Fitting a nanobody to the aromatic and acidic face of a cupin

This site on a cupin from Thioflexithrix psekupsensis posed a mixed chemical problem. Aromatic rings lay among acidic side chains and exposed strand backbone, so a binder had to cover greasy surface while finding partners for nearby polar groups. Nothing here was measured, and every structure and outcome came from computational prediction.

Target sequence: MLLVKGNLFDTPSIPSASEHFEVLLQESGGQIERIISHHYASPPDFWYDSPQSEWVVLLRGQAALEFTDNTNTETILLNSGDYCRIAPRQRHRIAWTAENTLWLAVHFAESSPCD

Starting nanobody: QVQLQESGGGLVQAGGSLRLSCAASGNVFIIRVMGWYRQAPGKERELVASINSLGKRLYADSVKGRFTISRDNAKNTVYLQMNSLKPEDTAVYYCAASRDPESFSNPGSEEAYDYWGQGTQVTVSS

Here is the predicted structure of the unmutated complex.
């Protein structure tokens, strides 16, 4: 029996103002990734948008996420242990992160091929 | 080692739609990020949308809600569906690809992308 064990807190060093993405698991039902953000903000005037729903937890550090729709923008502060759900097609961006911020993100496959 | 070929550009009236395609060929397995840039006359080339190997998508604020980037992995093709087109969207649209996954987080520099198509003209008349 081959067992695979890892530790999310064993992180590589990365440059300031950058992010590092690592896929930890990819299956037909979704993906799990580790994200490391070091004093990072999304590029000005850019937004993330994905057809997959996402659950993300901040394991270390601090961050602020901005969410937007056609009319409003909201900012949510996340501390260690905080999580949020990002709905499919929910536009969002990173307003800022602290140094050495560690995230775990789970992406779910689209639920139905119909419509 | 990677070639990008755009298609789908043309002339359209304001409010109309176009769908751009970018077919990648060659050693496509090294591509980690693909995106669409555009360059209007007299302006700098700017990122419109990008997609990474995880399927995350990034859009410029000027096109959010109107443009959708998507990918067909079986065909190694990336699409840009452009709806509700405005005269301000008139530009040459370029497909670009990068071997570096971190280019997704830092898309503002053209130097972040390794491979470029020849461009396709989109003209939106009023």
């Amino acid at each position: 029996m081959l067992l695979v064990k890892g530790n999310l807190f064993d992180t590589p060093s990365i440059p300031s103002a950058s992010e590092h993405f690592e896929v930890l698991l990819q299956e037909s039902g979704g993906q799990i990734e580790r994200i490391i953000s070091h004093h990072y903000a999304s590029p000005p005037d850019f937004w993330y948008d994905s057809p997959q729903s996402e659950w993300v937890v901040l394991l270390r550090g601090q961050a602020a996420l901005e969410f937007t729709d056609n009319t409003n923008t909201e900012t949510i502060l996340l501390n260690s242990g905080d999580y949020c759900r990002i709905a499919p097609r929910q536009r969002h961006r990173i307003a800022w992160t602290a140094e050495n911020t560690l995230w775990l993100a789970v992406h779910f496959a689209e639920s139905s091929p119909c419509d | 080692q990677v070639q990008l070929q755009e298609s789908g550009g043309g002339l359209v009236q304001a409010g109309g739609s176009l769908r751009l395609s970018c077919a990648a060929s060659g050693n496509v397995f090294i591509i980690r990020v693909m995106g669409w840039y555009r360059q209007a006359p007299g302006k700098e080339r700017e990122l419109v949308a990008s997609i990474n190997s995880l399927g995350k998508r990034l859009y410029a604020d000027s096109v959010k809600g109107r443009f959708t980037i998507s990918r067909d992995n079986a065909k190694n093709t990336v699409y840009l569906q452009m709806n509700s087109l405005k005269p301000e969207d008139t530009a040459v649209y370029y497909c670009a690809a990068s071997r570096d996954p971190e280019s997704f987080s830092n898309p503002g520099s053209e130097e972040a992308y390794d491979y470029w198509g020849q461009g396709t003209q989109v003209t939106v008349s009023s």

Numbering is sequential along each chain, with no antibody scheme. At the start, the binder's CDR2 and adjacent framework ran along target residues D45 to D49, while CDR3 reached the target's E19, H20, Y40 and P43.

The first mutant changed N to R at position 52, in CDR2, and was predicted to stabilize the complex. The asparagine had made no steady contact, whereas arginine lay against the target's F21 and formed a salt bridge with its E33. Binder K56 switched from E33 to the target's E54, so the gain probably came from engaging both acids. This became the best design so far.

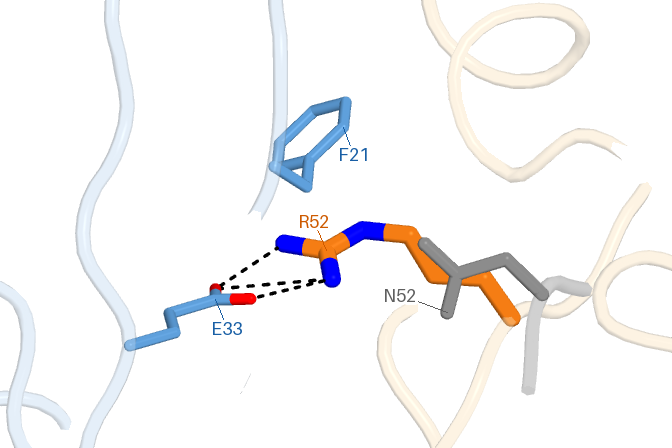
N to R at position 52 near target F21 and E33, with the old side chain gray, the new one orange and target residues blue. Each close-up shows one of several predicted models, with close polar atoms joined by dashes; the discussion ignores those that don't recur across predictions.

Changing L to Y at position 58 in CDR2 and S to N at position 105 in CDR3 was strongly disfavored by the calculation. L58 had rested on the target's F46 and Y48, and S105 had hydrogen bonded to its E19 and Y40. The larger replacements may have crowded these spots, but no reliable pose emerged and neither could be singled out.

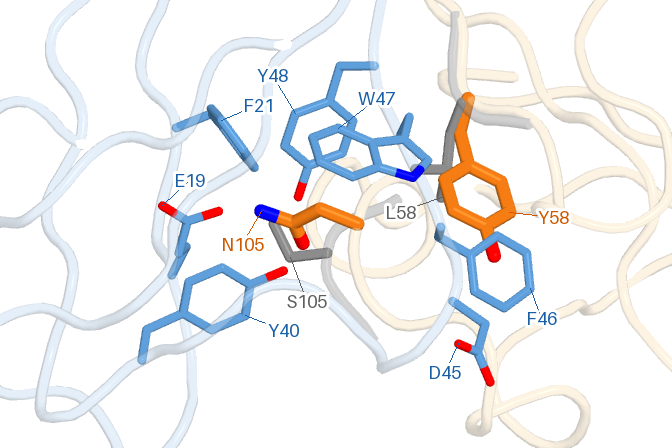
L to Y at position 58 and S to N at position 105, overlaid on the earlier pose near target E19, Y40, F46 and Y48.

Y to W at position 59, in CDR2, left predicted stability about the same. The backbone hydrogen bond to the target's W47 survived, and the larger ring added contact with W47, Y48, D49 and R91. That extra surface brought no clear benefit, so tyrosine stayed.

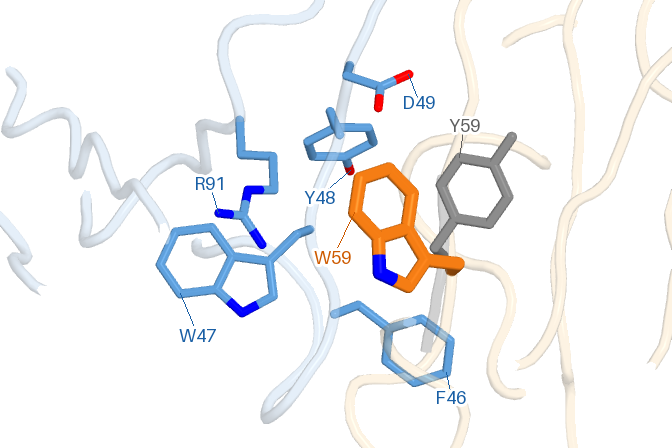
Y to W at position 59 beside target W47, Y48, D49 and R91.

The calculation disfavored S to A at position 105. Alanine still fitted against the target's E19 and Y40 and kept the backbone bond to Y40, but it had no hydroxyl to offer E19. Losing that hydrogen bond was the likely cost, although several polar contacts elsewhere also disappeared.

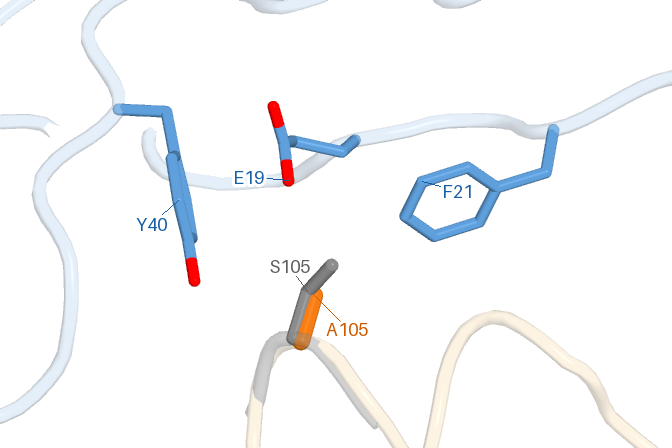
S to A at position 105 near target E19, F21 and Y40.

P to V at position 101, in CDR3, made little predicted difference. Both small nonpolar side chains lay against the target's F21, suggesting that proline's rigid ring was not essential. The mutation was not kept.

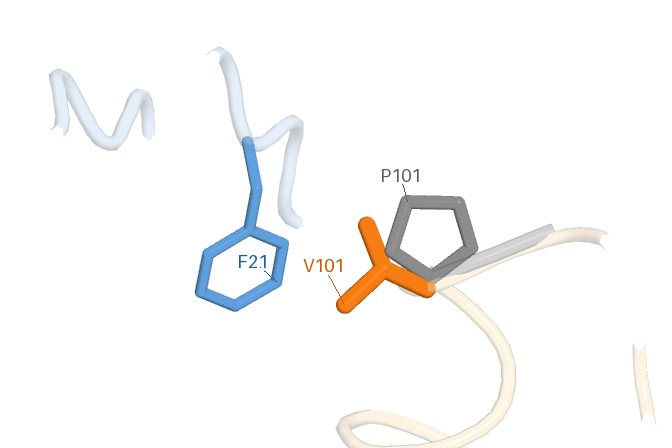
P to V at position 101 next to target F21.

K to N at position 56, in CDR2, was predicted to destabilize the complex. Lysine had stretched along the target's Y48 to form a salt bridge with E54 and a hydrogen bond with H92. The shorter, neutral asparagine only grazed the target, so both reach and charge probably mattered.

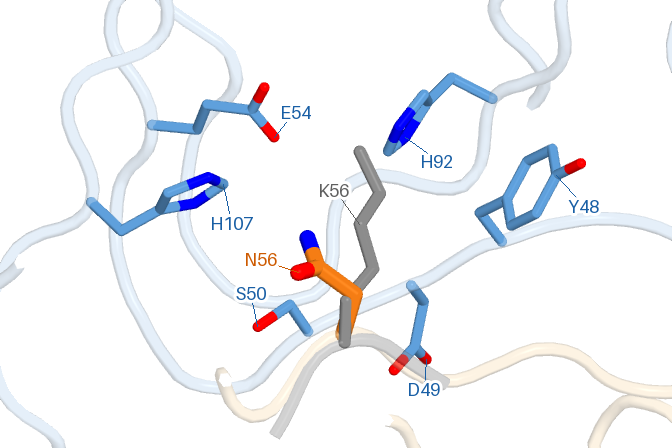
K to N at position 56 among target Y48, E54 and H92.

Pairing Y to L at position 59 with F to L at position 104, in CDR3, gave a large predicted destabilization. L59 kept the backbone bond to the target's W47, but L104 touched the target's P15 instead of Y48, where the phenylalanine had sat. The binder shifted, and CDR3 lost hydrogen bonds to the target's E19, H20 and F21. The missing ring at 104 was a plausible cause, though it was not tested alone.

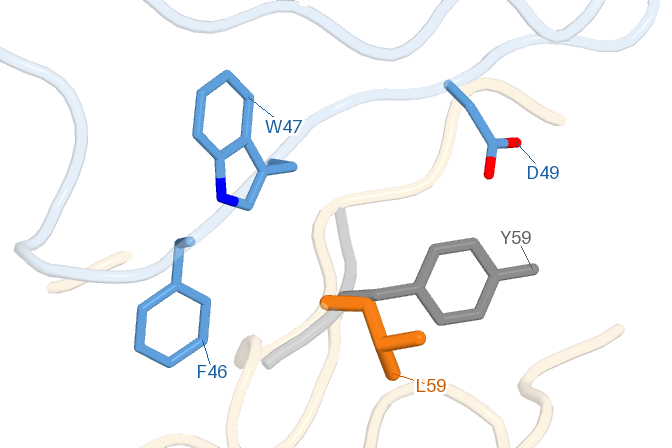
Y to L at position 59 near target F46, W47 and D49.

R to I at position 52 with R to K at position 57, both in CDR2, was heavily disfavored and yielded no dependable pose. R52 had paired with the target's E33, while R57 had held the target's D49 through both backbone and salt bridge. Isoleucine removed one charge and lysine reshaped the other, but this mutant could not separate their effects.

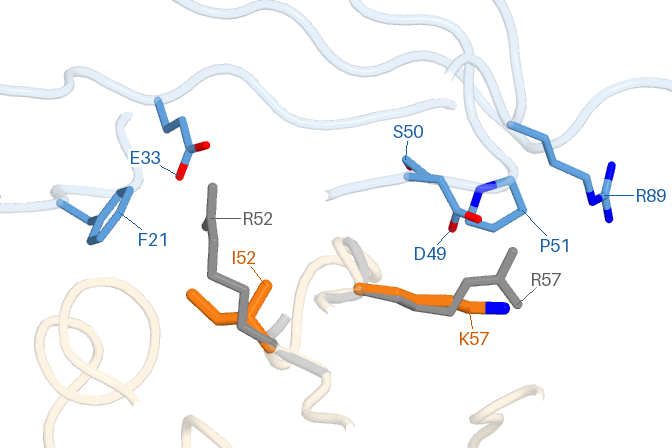
R to I at position 52 and R to K at position 57, overlaid on the earlier pose near target F21, E33 and D49.

With Y to F at position 59, the calculation showed no real preference. The backbone bond to the target's W47 persisted, so the tyrosine hydroxyl appeared dispensable. The best design so far stayed as it was.

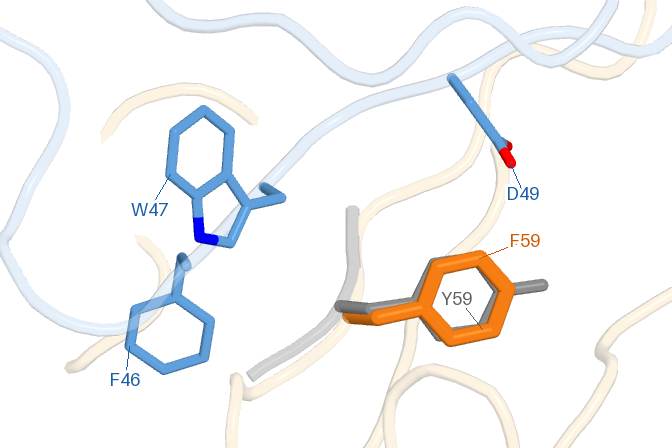
Y to F at position 59 beside target F46, W47 and D49.

Combining R to K at position 57 with N to D at position 106, in CDR3, was predicted to destabilize the complex severely. No trustworthy pose was found. Lysine might have paired less well with the target's D49, and aspartate put a negative charge where N106 had bonded to the target's A17 backbone. That bond had also vanished in harmless mutants, so its loss alone seemed an insufficient explanation.

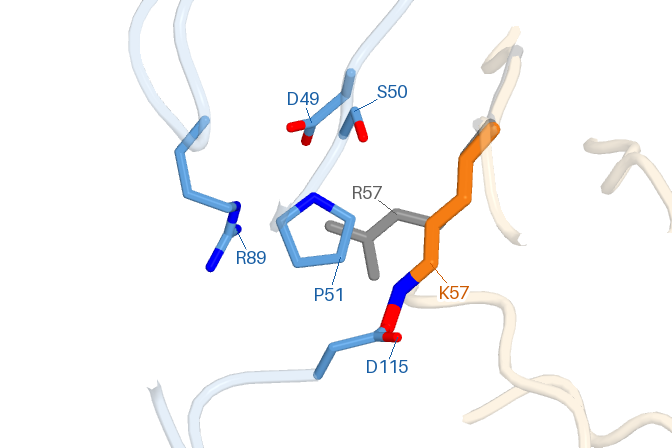
R to K at position 57 near target D49, S50, P51 and R89.

The calculation also strongly disfavored L to R at position 54 in CDR2 together with P to G at position 107 in CDR3. L54 had leaned on the target's Q31, and P107 on its P43. The mutant swapped these nonpolar side chains for a charge and a flexible backbone, but without a credible pose the cause remained unclear.

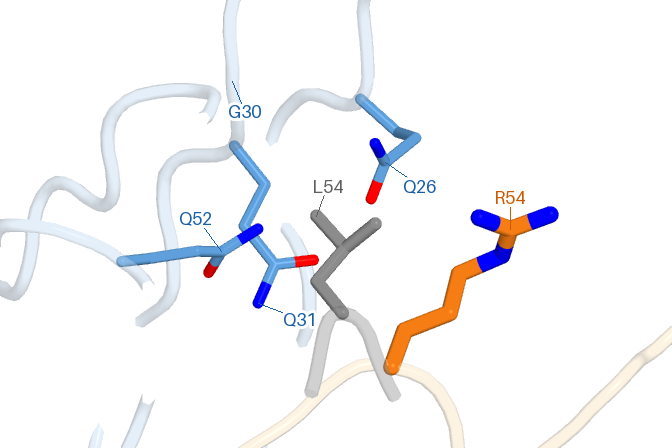
L to R at position 54 near target Q26, Q31 and Q52.

On its own, R to I at position 52 caused a large predicted destabilization. Isoleucine still touched the target's F21 and reached Y48, but it could not form the salt bridge to E33. The binder moved, and its R57 lost the salt bridge to the target's D49. Nonpolar contact apparently could not replace the charge.

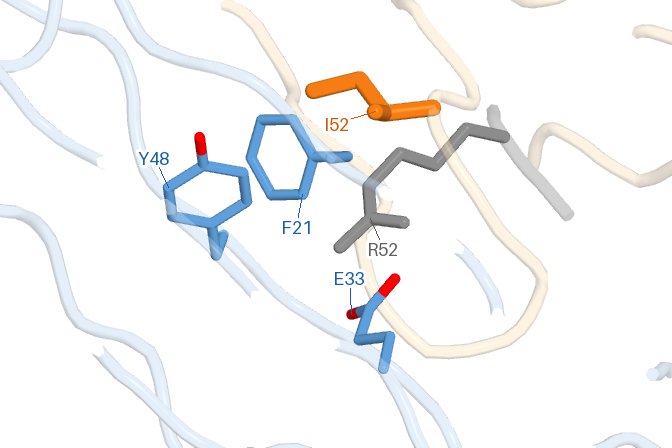
R to I at position 52 among target F21, E33 and Y48.

L to K at position 54 was disfavored. Lysine lay against the target's Q26 and Q31, but leucine's backbone bond to the target's Q52 was gone. The new charge found no acidic partner, which may explain the penalty.

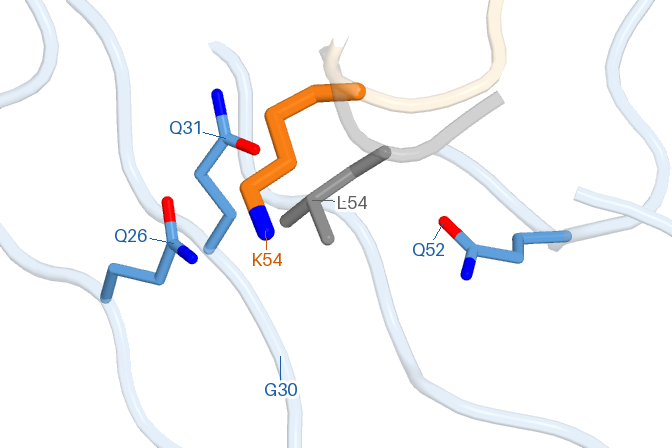
L to K at position 54 beside target Q26, Q31 and Q52.

L to A at position 58 with E to D at position 102, in CDR3, was favored by the calculation. Alanine kept contact with the target's Y48 and gave up F46. Aspartate preserved the hydrogen bonds to the target's H20 and F21 backbone on a shorter, less flexible side chain. The contacts did not explain the gain or show which mutation supplied it. Both were carried into the new best design so far.

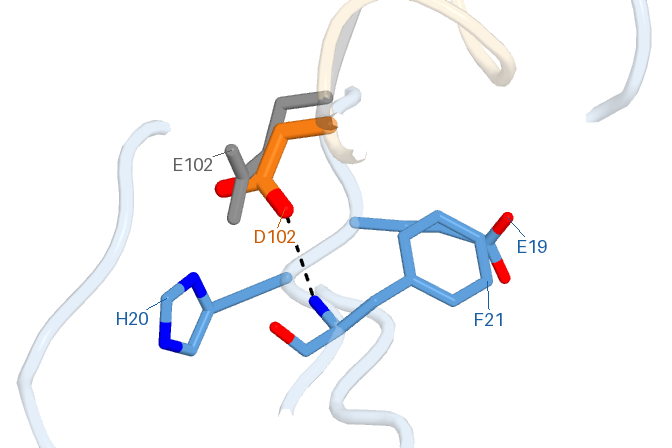
E to D at position 102 near target E19, H20 and F21.

L to I at position 54 was predicted to stabilize the complex further. Isoleucine retained the contact with the target's Q31 and added one with H107, so its different branching probably fitted this patch better. This mutant became the best design so far.

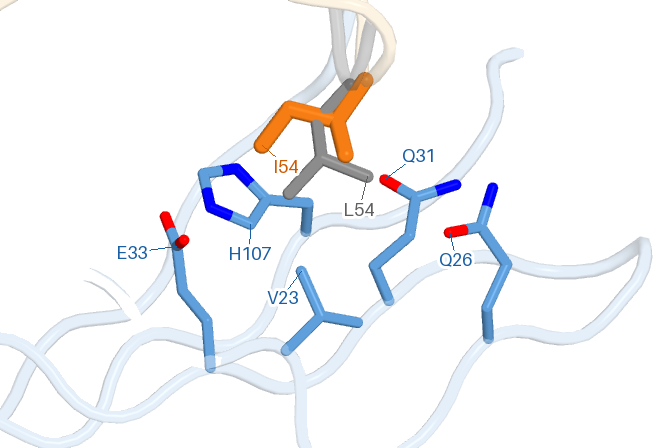
L to I at position 54 near target Q31 and H107.

The calculation disfavored G to F at position 108, in CDR3. Glycine had made no steady contact, and the new ring reached the target's P43, F46 and Y48. However, framework residues D61 and K64 lost their hold on the target's W47, suggesting that the added bulk disturbed an existing fit.

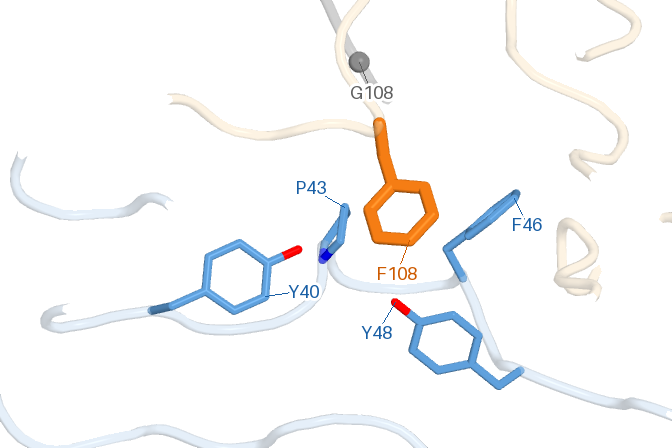
G to F at position 108 near target P43, F46 and Y48, with the old binder overlaid on the new pose.

D to L at position 102 was predicted to destabilize the complex. Leucine stayed against the target's H20 and bonded to it through the backbone, but the bond to the F21 backbone was lost. The pose shifted, and binder F104 left the target's Y48. This position seemed to need a side chain that accepts hydrogen bonds.

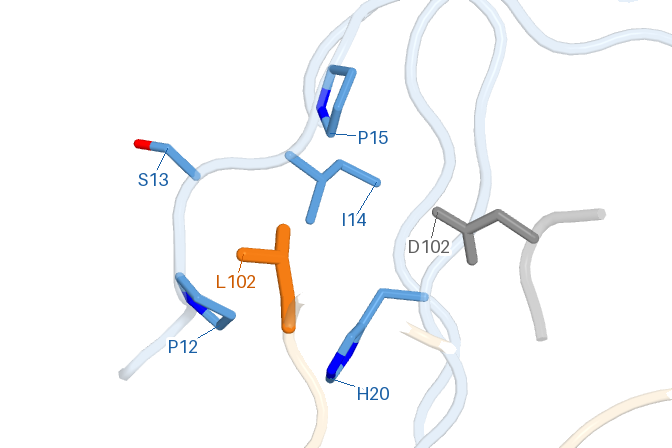
D to L at position 102 near target P15 and H20, with the old binder overlaid on the new pose.

R to Y at position 52 with I to H at position 54 was strongly disfavored. Tyrosine touched the target's F21 and Y48, while histidine sat by F21 and E33 instead of reaching H107. The salt bridge to E33 disappeared and the binder shifted. This echoed the result with I52, although histidine may have contributed.

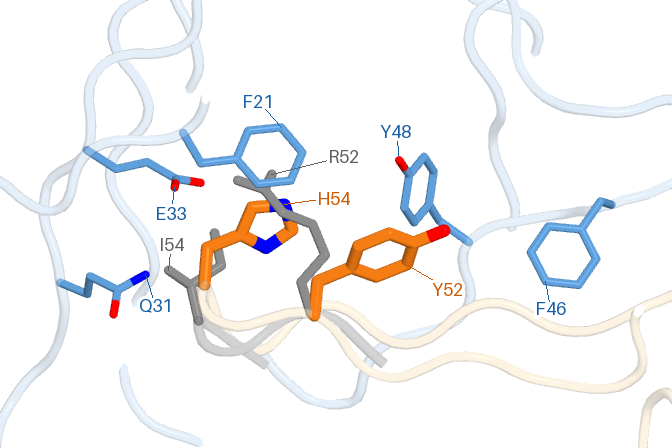
R to Y at position 52 and I to H at position 54 near target F21, Q31, E33 and Y48, with the old binder overlaid on the new pose.

The best design overall carried R52, I54, A58 and D102. The calculation favored it by a wide margin over the start and modelled its interface with confidence.

Final nanobody: QVQLQESGGGLVQAGGSLRLSCAASGNVFIIRVMGWYRQAPGKERELVASIRSIGKRAYADSVKGRFTISRDNAKNTVYLQMNSLKPEDTAVYYCAASRDPDSFSNPGSEEAYDYWGQGTQVTVSS

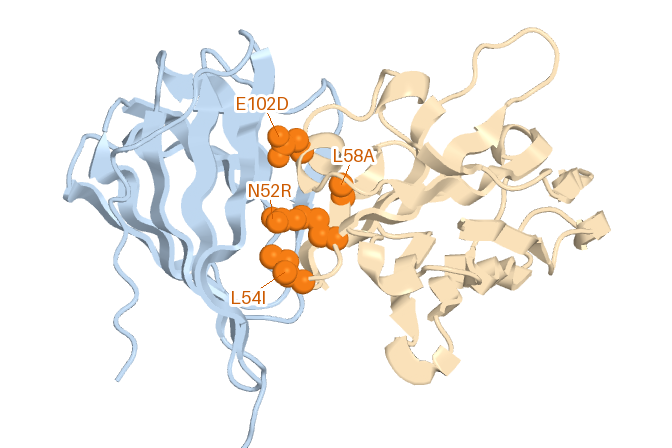
The whole final complex, with the target pale blue, the binder pale orange and the side chains that differ from the start as orange spheres.

For this target, the predictions favored long, positive side chains in CDR2: R52 for the target's E33 and K56 for its E54. R57 paired with the target's D49, though it was never changed alone. Position 54 did best with a branched, nonpolar residue against the target's Q31 and H107. In CDR3, the preference was for an acid at 102 facing the target's H20 and a small hydroxyl at 105 facing its E19.

Binder residues 57, 59 and 61 paired with the target's backbone, and position 59 accepted any of the three aromatics tried. Alanine sufficed at 58 alongside D102, and F104 against the target's Y48 looked worth keeping. The predictions argued against removing the charges at 52, 56 or 102, putting lysine at 54, or adding bulk at 108. Extra contact with the target's rings did not pay when it cost established polar contacts.